Interviewer: What surface does this 85-residue minibinder cover on YneJ, a transcriptional regulator from Gammaproteobacteria?

The target sequence is MDLTQLEMFNAVAEAGSITQAAAKVHRVPSNLTTRLRQLETELGVDLFIRENQRLRLSPAGHNFYAIANKFSR

The binder starts as ESPRVLLKMKISPEDQKLLPEFEKELKKETGFNFKAEPEIDPDSGDLYLILTPGEEDEEKLKNNPEARITAKFTAIPILERLINQ

Here is the predicted structure of the unmutated complex.
Amino acid sequence: MDLTQLEMFNAVAEAGSITQAAAKVHRVPSNLTTRLRQLETELGVDLFIRENQRLRLSPAGHNFYAIANKFSR
Amino acid sequence: ESPRVLLKMKISPEDQKLLPEFEKELKKETGFNFKAEPEIDPDSGDLYLILTPGEEDEEKLKNNPEARITAKFTAIPILERLINQ
């Protein structure tokens, strides 16, 4: 079973960086970017905001993080 | 066209059997009724889950955009949990 959309989202949200998250989960950064973009398209909202080359959760991203973590443990 | 579709996700044929349990869990977590129905794209042959409001809650969800967004945000983690168990 491949890394899920939820696992990819959590890794990026916690690391604040595509590059650091990709390293942590043993994927290439472009794969992670593509998969997260697909998730945002499916949800119809952006989950991340770019600030000075860092990624931070948008307001929707904070909401999704809270909901998603309810089901991971 | 119809804003009734809350979520359209590509799924595998094996996951189709999970849709009744997915409906039950989504109702439990959100308090609203939904329909999760399979649809085959006639051009590609891909199978999709189509999530719409259940008939009894259609008007409530129509008038509550925050509930619709929460339903979408809840549906993806639930489905992934069911697929991965």

Designer: A largely hydrophobic, helical patch, including target Leu43, Phe64, Ile67 and Phe71, with charged Glu42 and Lys70 alongside. Every structure and binding outcome here comes from computation, not experiment.

Interviewer: Each trial mutates the baseline, the best design so far. What does E29Q+F73Y do?

Designer: It is predicted to weaken binding greatly. Binder Glu29 loses the charge that pairs with target Lys70, while binder Phe73, nestled against target Leu43, Val45, Phe64 and Ile67, gains a hydroxyl. Either could be costly, but the new pose is unreliable.

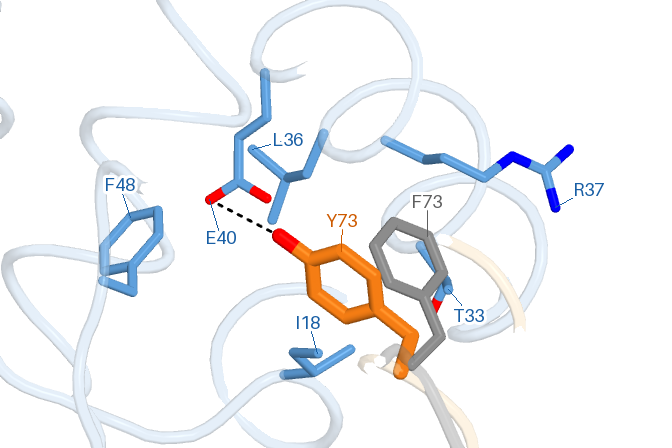
F73Y with target residues including Leu36 and Phe48, the old binder overlaid on the new pose (old side chain gray, new orange, target residues blue). The close-ups each come from a single predicted structure, whose polar contacts are dashed; only those that persist from model to model count as bonds in the text.

Interviewer: And E29N+I76L?

Designer: The modelled interface deteriorates. Asparagine cannot keep the salt bridge, and leucine reshapes a side chain that lay against target Leu39 and Leu43. The resulting placement is uncertain, and the effects cannot be separated.

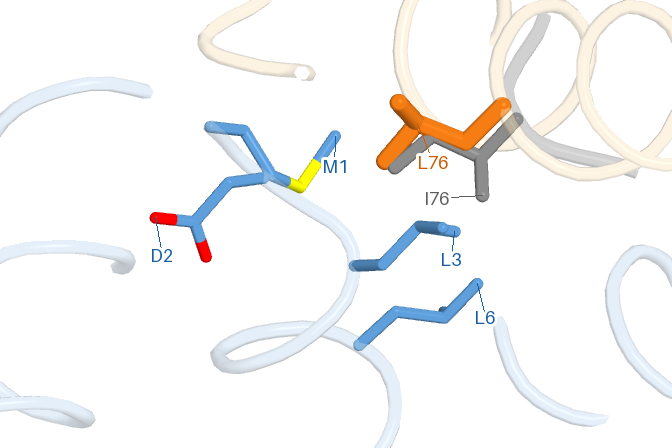
I76L with target Met1, Asp2, Leu3 and Leu6, old binder overlaid.

Interviewer: What about E29L alone?

Designer: It is predicted to bind worse, with no dependable pose. Binder Glu29 touches target Phe71 as well as pairing with Lys70, and a purely hydrophobic side chain apparently cannot replace it.

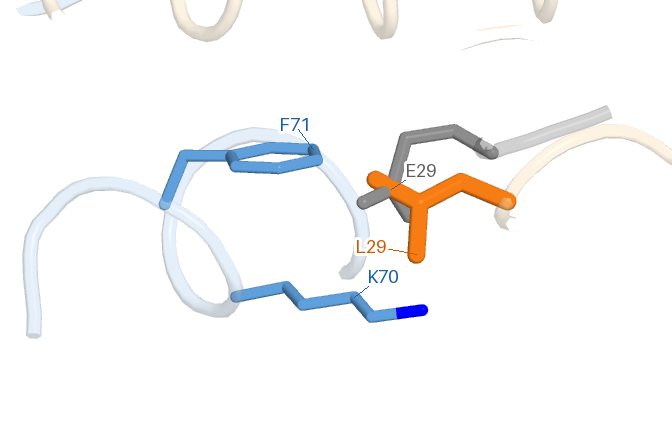
E29L with target Lys70 and Phe71.

Interviewer: How does L7I+E80L fare?

Designer: Predicted binding is about unchanged, so the baseline stays. Binder residue 7 leaves target Glu42, and residue 80 trades hydrogen bonds with target Thr4, Gln5 and Leu6 for packing around Met1 and Leu3 as the pose shifts. Gains and losses may cancel.

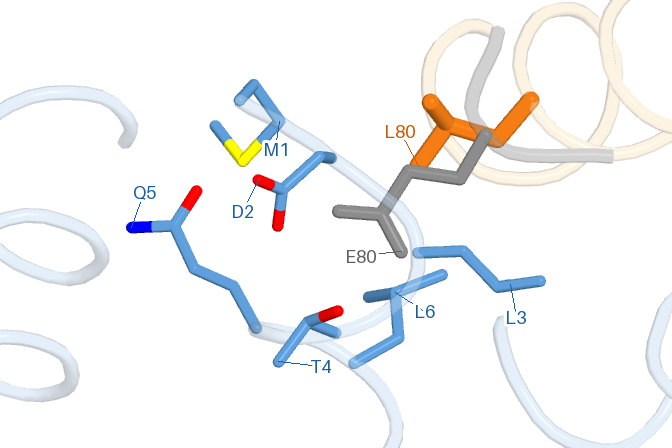
E80L with target Met1 through Leu6.

Interviewer: What happens with M9I?

Designer: The modelled interface improves greatly, making this the baseline. In the binder's first strand, Met9 rested on target Glu42; Ile9 instead meets target Met1 and Leu3 in a shifted pose. Binder Lys8 and Lys10 gain backbone-to-backbone hydrogen bonds with target Met1, and the Lys8 backbone also bonds to target Glu42, though the bond to target Thr4 goes. Beta-branched isoleucine favors strands, which may help align this edge.

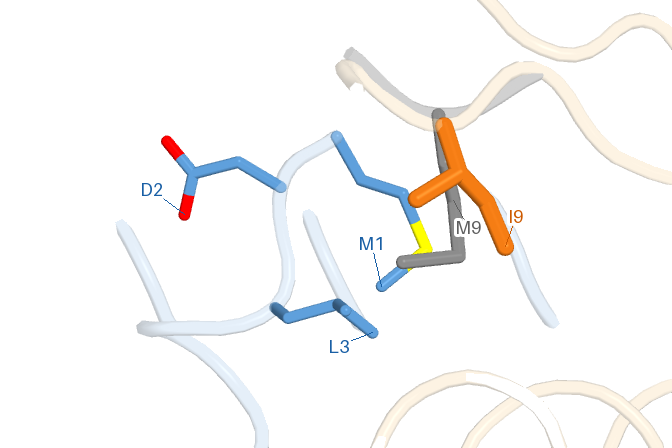
M9I with target Met1, Asp2 and Leu3, old binder overlaid.

Interviewer: And L7H+E29W?

Designer: The pair is predicted to destabilize the complex severely. It replaces both the leucine against target Glu42 and the charged partner of target Lys70. No trustworthy pose shows where the new rings go.

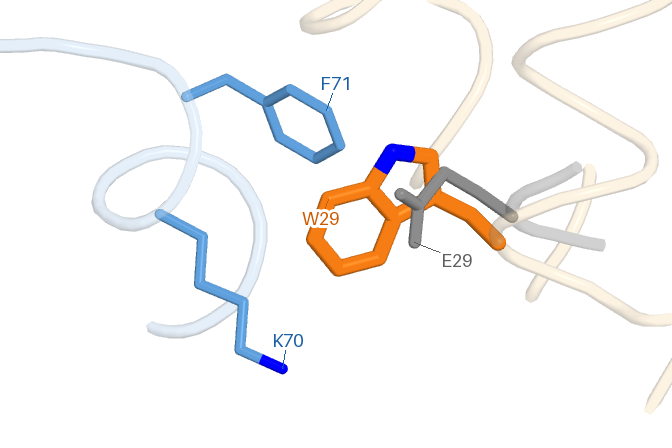
E29W with target Lys70 and Phe71.

Interviewer: What comes of I40E+I76V?

Designer: The modelled interface holds level, and neither mutation is kept. Binder residue 40, in the second strand, has no lasting target contact either way. Binder Val76 reaches target Met1, Leu6 and Phe64 just as isoleucine does, suggesting that a slightly smaller hydrophobe suffices.

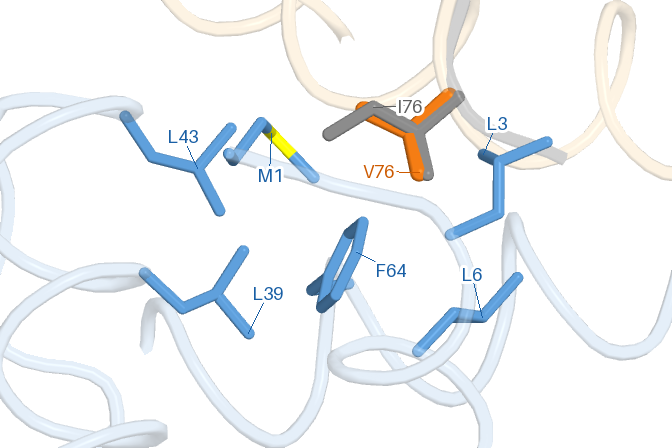
I76V with target residues including Met1, Leu6 and Phe64.

Interviewer: How about P77E?

Designer: It is predicted to bind far worse. Pro77, in the binder's third helix, sits against target Ile67, Ala68 and Phe71. Burying a charge there is probably costly, although the glutamate cannot be placed with confidence.

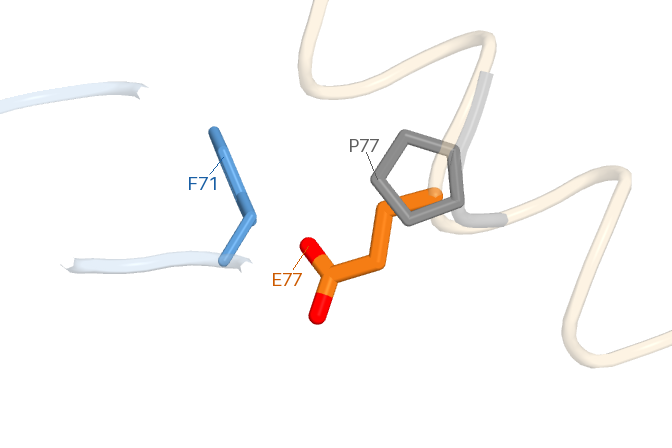
P77E with target Phe71, old binder overlaid.

Interviewer: What does the L7H+R81I trial show?

Designer: The modelled interface deteriorates sharply. Binder Ile81 keeps arginine's contact with target Phe71, but binder His7 only grazes target Glu42. Nearby, binder Lys8 loses its hydrogen bonds and Ile9 leaves target Leu3. That suggests a disturbed strand, without isolating either mutation.

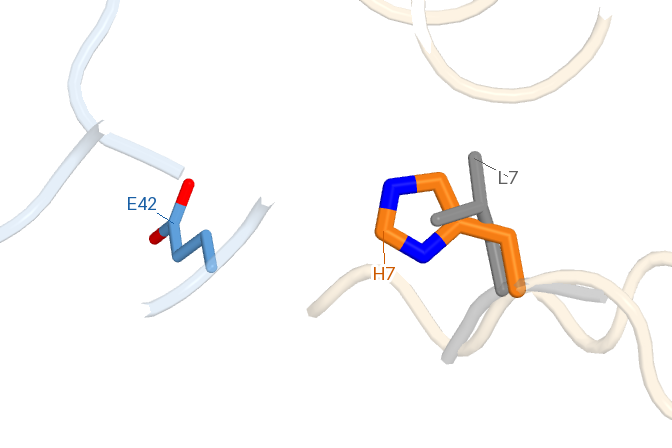
L7H with target Glu42, old binder overlaid.

Interviewer: And P77F+I78L?

Designer: This is predicted to weaken binding greatly. Binder Phe77 adds target Met1, Leu6 and Phe64 to proline's contacts, and residue 78 stays on target Phe71. Yet binder Leu7 loses its packing and Lys8 its hydrogen bonds. The large ring may wedge the partners apart at the strand.

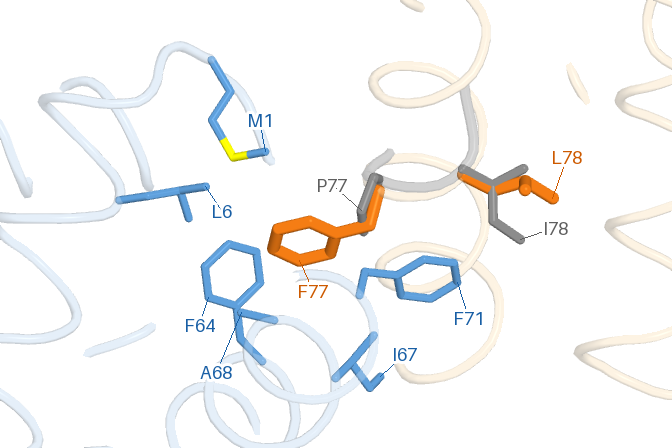
P77F+I78L with target residues including Phe64, Ile67 and Phe71, old binder overlaid.

Interviewer: What about K10I?

Designer: That variant is predicted to bind much worse. Isoleucine preserves lysine's backbone bond to target Met1 and contact with Asp2, so the local contacts don't explain it. Elsewhere, binder Lys8 releases target Glu42, and binder Ile76 leaves target Leu6 and Phe64.

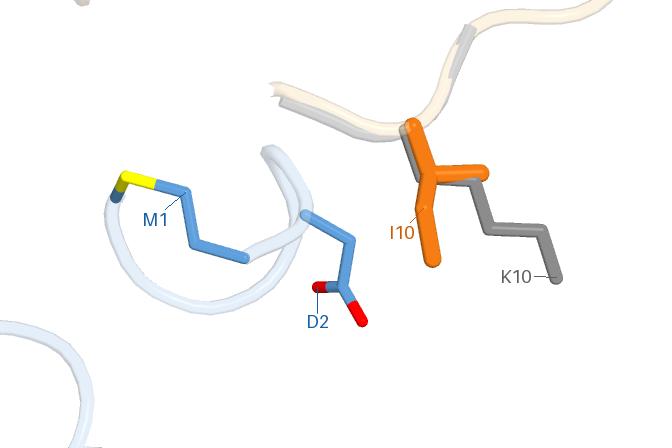
K10I with target Met1 and Asp2.

Interviewer: How does P77G+E80A do?

Designer: It is predicted to stabilize the complex and becomes the baseline. Binder Gly77 only brushes target Ala68 and Phe71, and binder Ala80 skims target Leu3 and Leu6, where their predecessors packed. Binder Phe73 also loses target Leu47 and Ala60. Thinner contact doesn't explain a gain; removing a helix-straining proline, or a charge beside leucines, might.

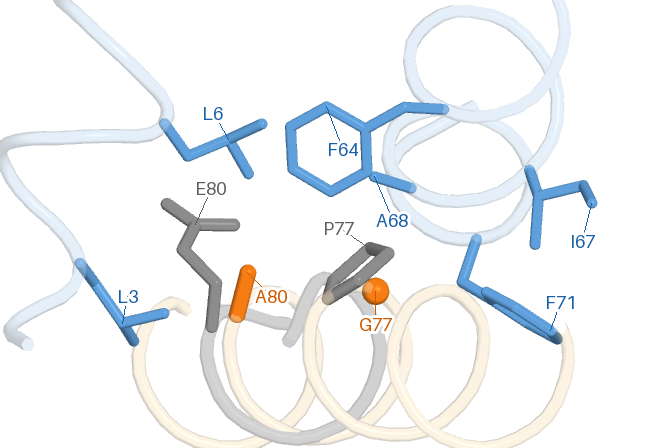
P77G+E80A with target residues including Leu3, Leu6, Ala68 and Phe71.

Interviewer: And E29W+I76M?

Designer: The modelled interface deteriorates. Binder Trp29 lies against target Lys70 and Phe71 but forms no salt bridge, while binder Met76 adds target Leu39 to Met1 and Phe64. Binder Lys8 loses its hydrogen bonds, so extra packing seems not to repay the missing polar contacts.

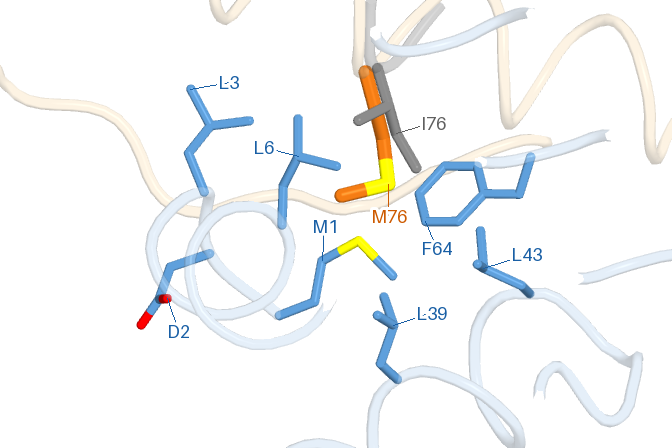
I76M with target residues including Met1, Leu39 and Phe64.

Interviewer: What does N33S+R81Y do?

Designer: It is predicted to strengthen binding, and both mutations join the baseline. Binder loop residue 33 has no steady target contact before or after. Binder Tyr81 takes over from arginine on target Phe71, and binder Ala80 settles against target Leu3. Aromatic packing is a plausible reason, though the serine may contribute.

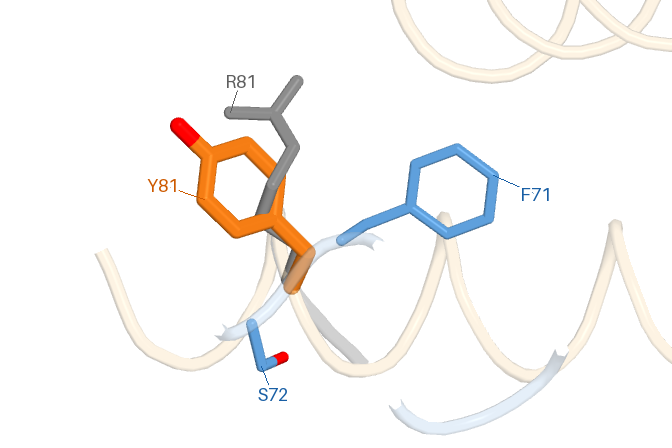
R81Y with target Phe71 and Ser72.

Interviewer: How about L7H+L79P?

Designer: It is predicted to destabilize the complex greatly, leaving the pose uncertain. Binder Leu7 and Leu79 had touched target Glu42 and Leu3, respectively. Both leucines go, and proline may also distort the third helix.

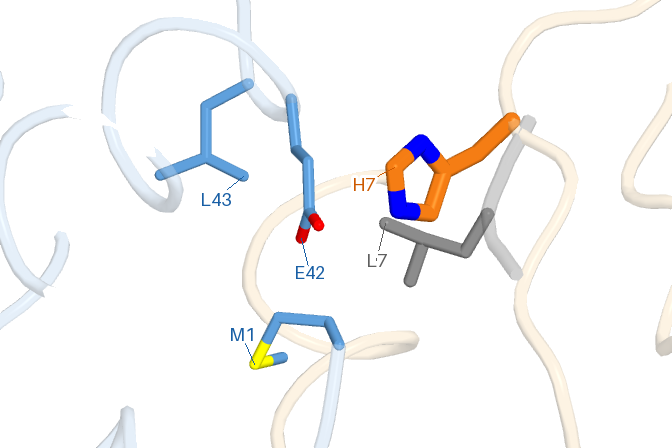
L7H with target Met1, Glu42 and Leu43.

Interviewer: And G77F+I78L?

Designer: The design is predicted to bind far worse. Where glycine made only glancing contact, binder Phe77 presses on target Ile67, Ala68 and Phe71, also reaching Leu6 and Phe64. Binder residue 78 remains on target Phe71, but binder Leu7, Lys10 and Ile69 lose target Glu42, Asp2 and Val45, respectively. Crowding again seems likely, though Phe77 never appears without Leu78.

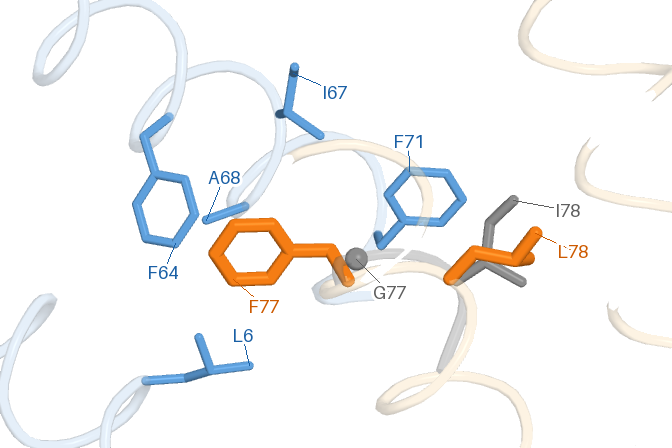
G77F+I78L with target Leu6, Phe64, Ile67, Ala68 and Phe71.

Interviewer: Which design is best overall?

Designer: The one carrying M9I+N33S+P77G+E80A+R81Y, predicted to bind far better than the start, with a confidently modelled interface. Its sequence is ESPRVLLKIKISPEDQKLLPEFEKELKKETGFSFKAEPEIDPDSGDLYLILTPGEEDEEKLKNNPEARITAKFTAIGILAYLINQ

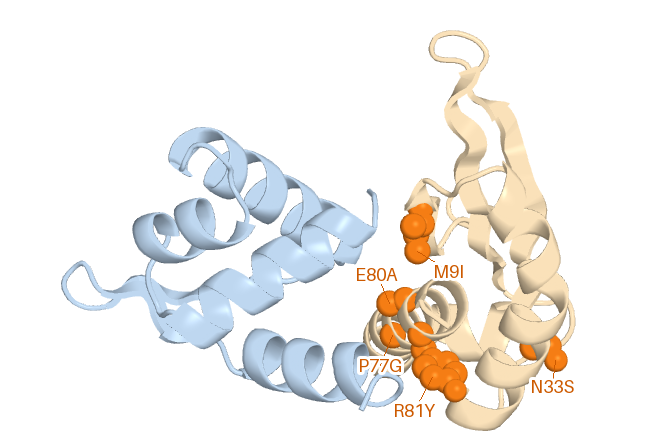
The final complex, target pale blue and binder pale orange, with side chains that differ from the start as orange spheres.

Interviewer: What does this target want from a binder?

Designer: The predictions favor a strand carrying Leu7, Ile9 and Lys10, with the backbones of residues 8 and 10 bonded to target Met1, plus an acidic residue 29 facing target Lys70. On the binder's third helix, they favor keeping Lys72 bonded to the backbone of target Glu42 and Leu43, Phe73 in the hydrophobic patch, and isoleucine or valine at 76. Small residues at binder positions 77 and 80 do well together, with Ile78 and Tyr81 against target Phe71.

They disfavor losing the charge at binder position 29 or putting glutamate at 77. On the evidence of paired mutations only, they also disfavor binder His7, Tyr73, Phe77 with Leu78, and Pro79. Added packing is not expected to help when it costs the strand its contacts.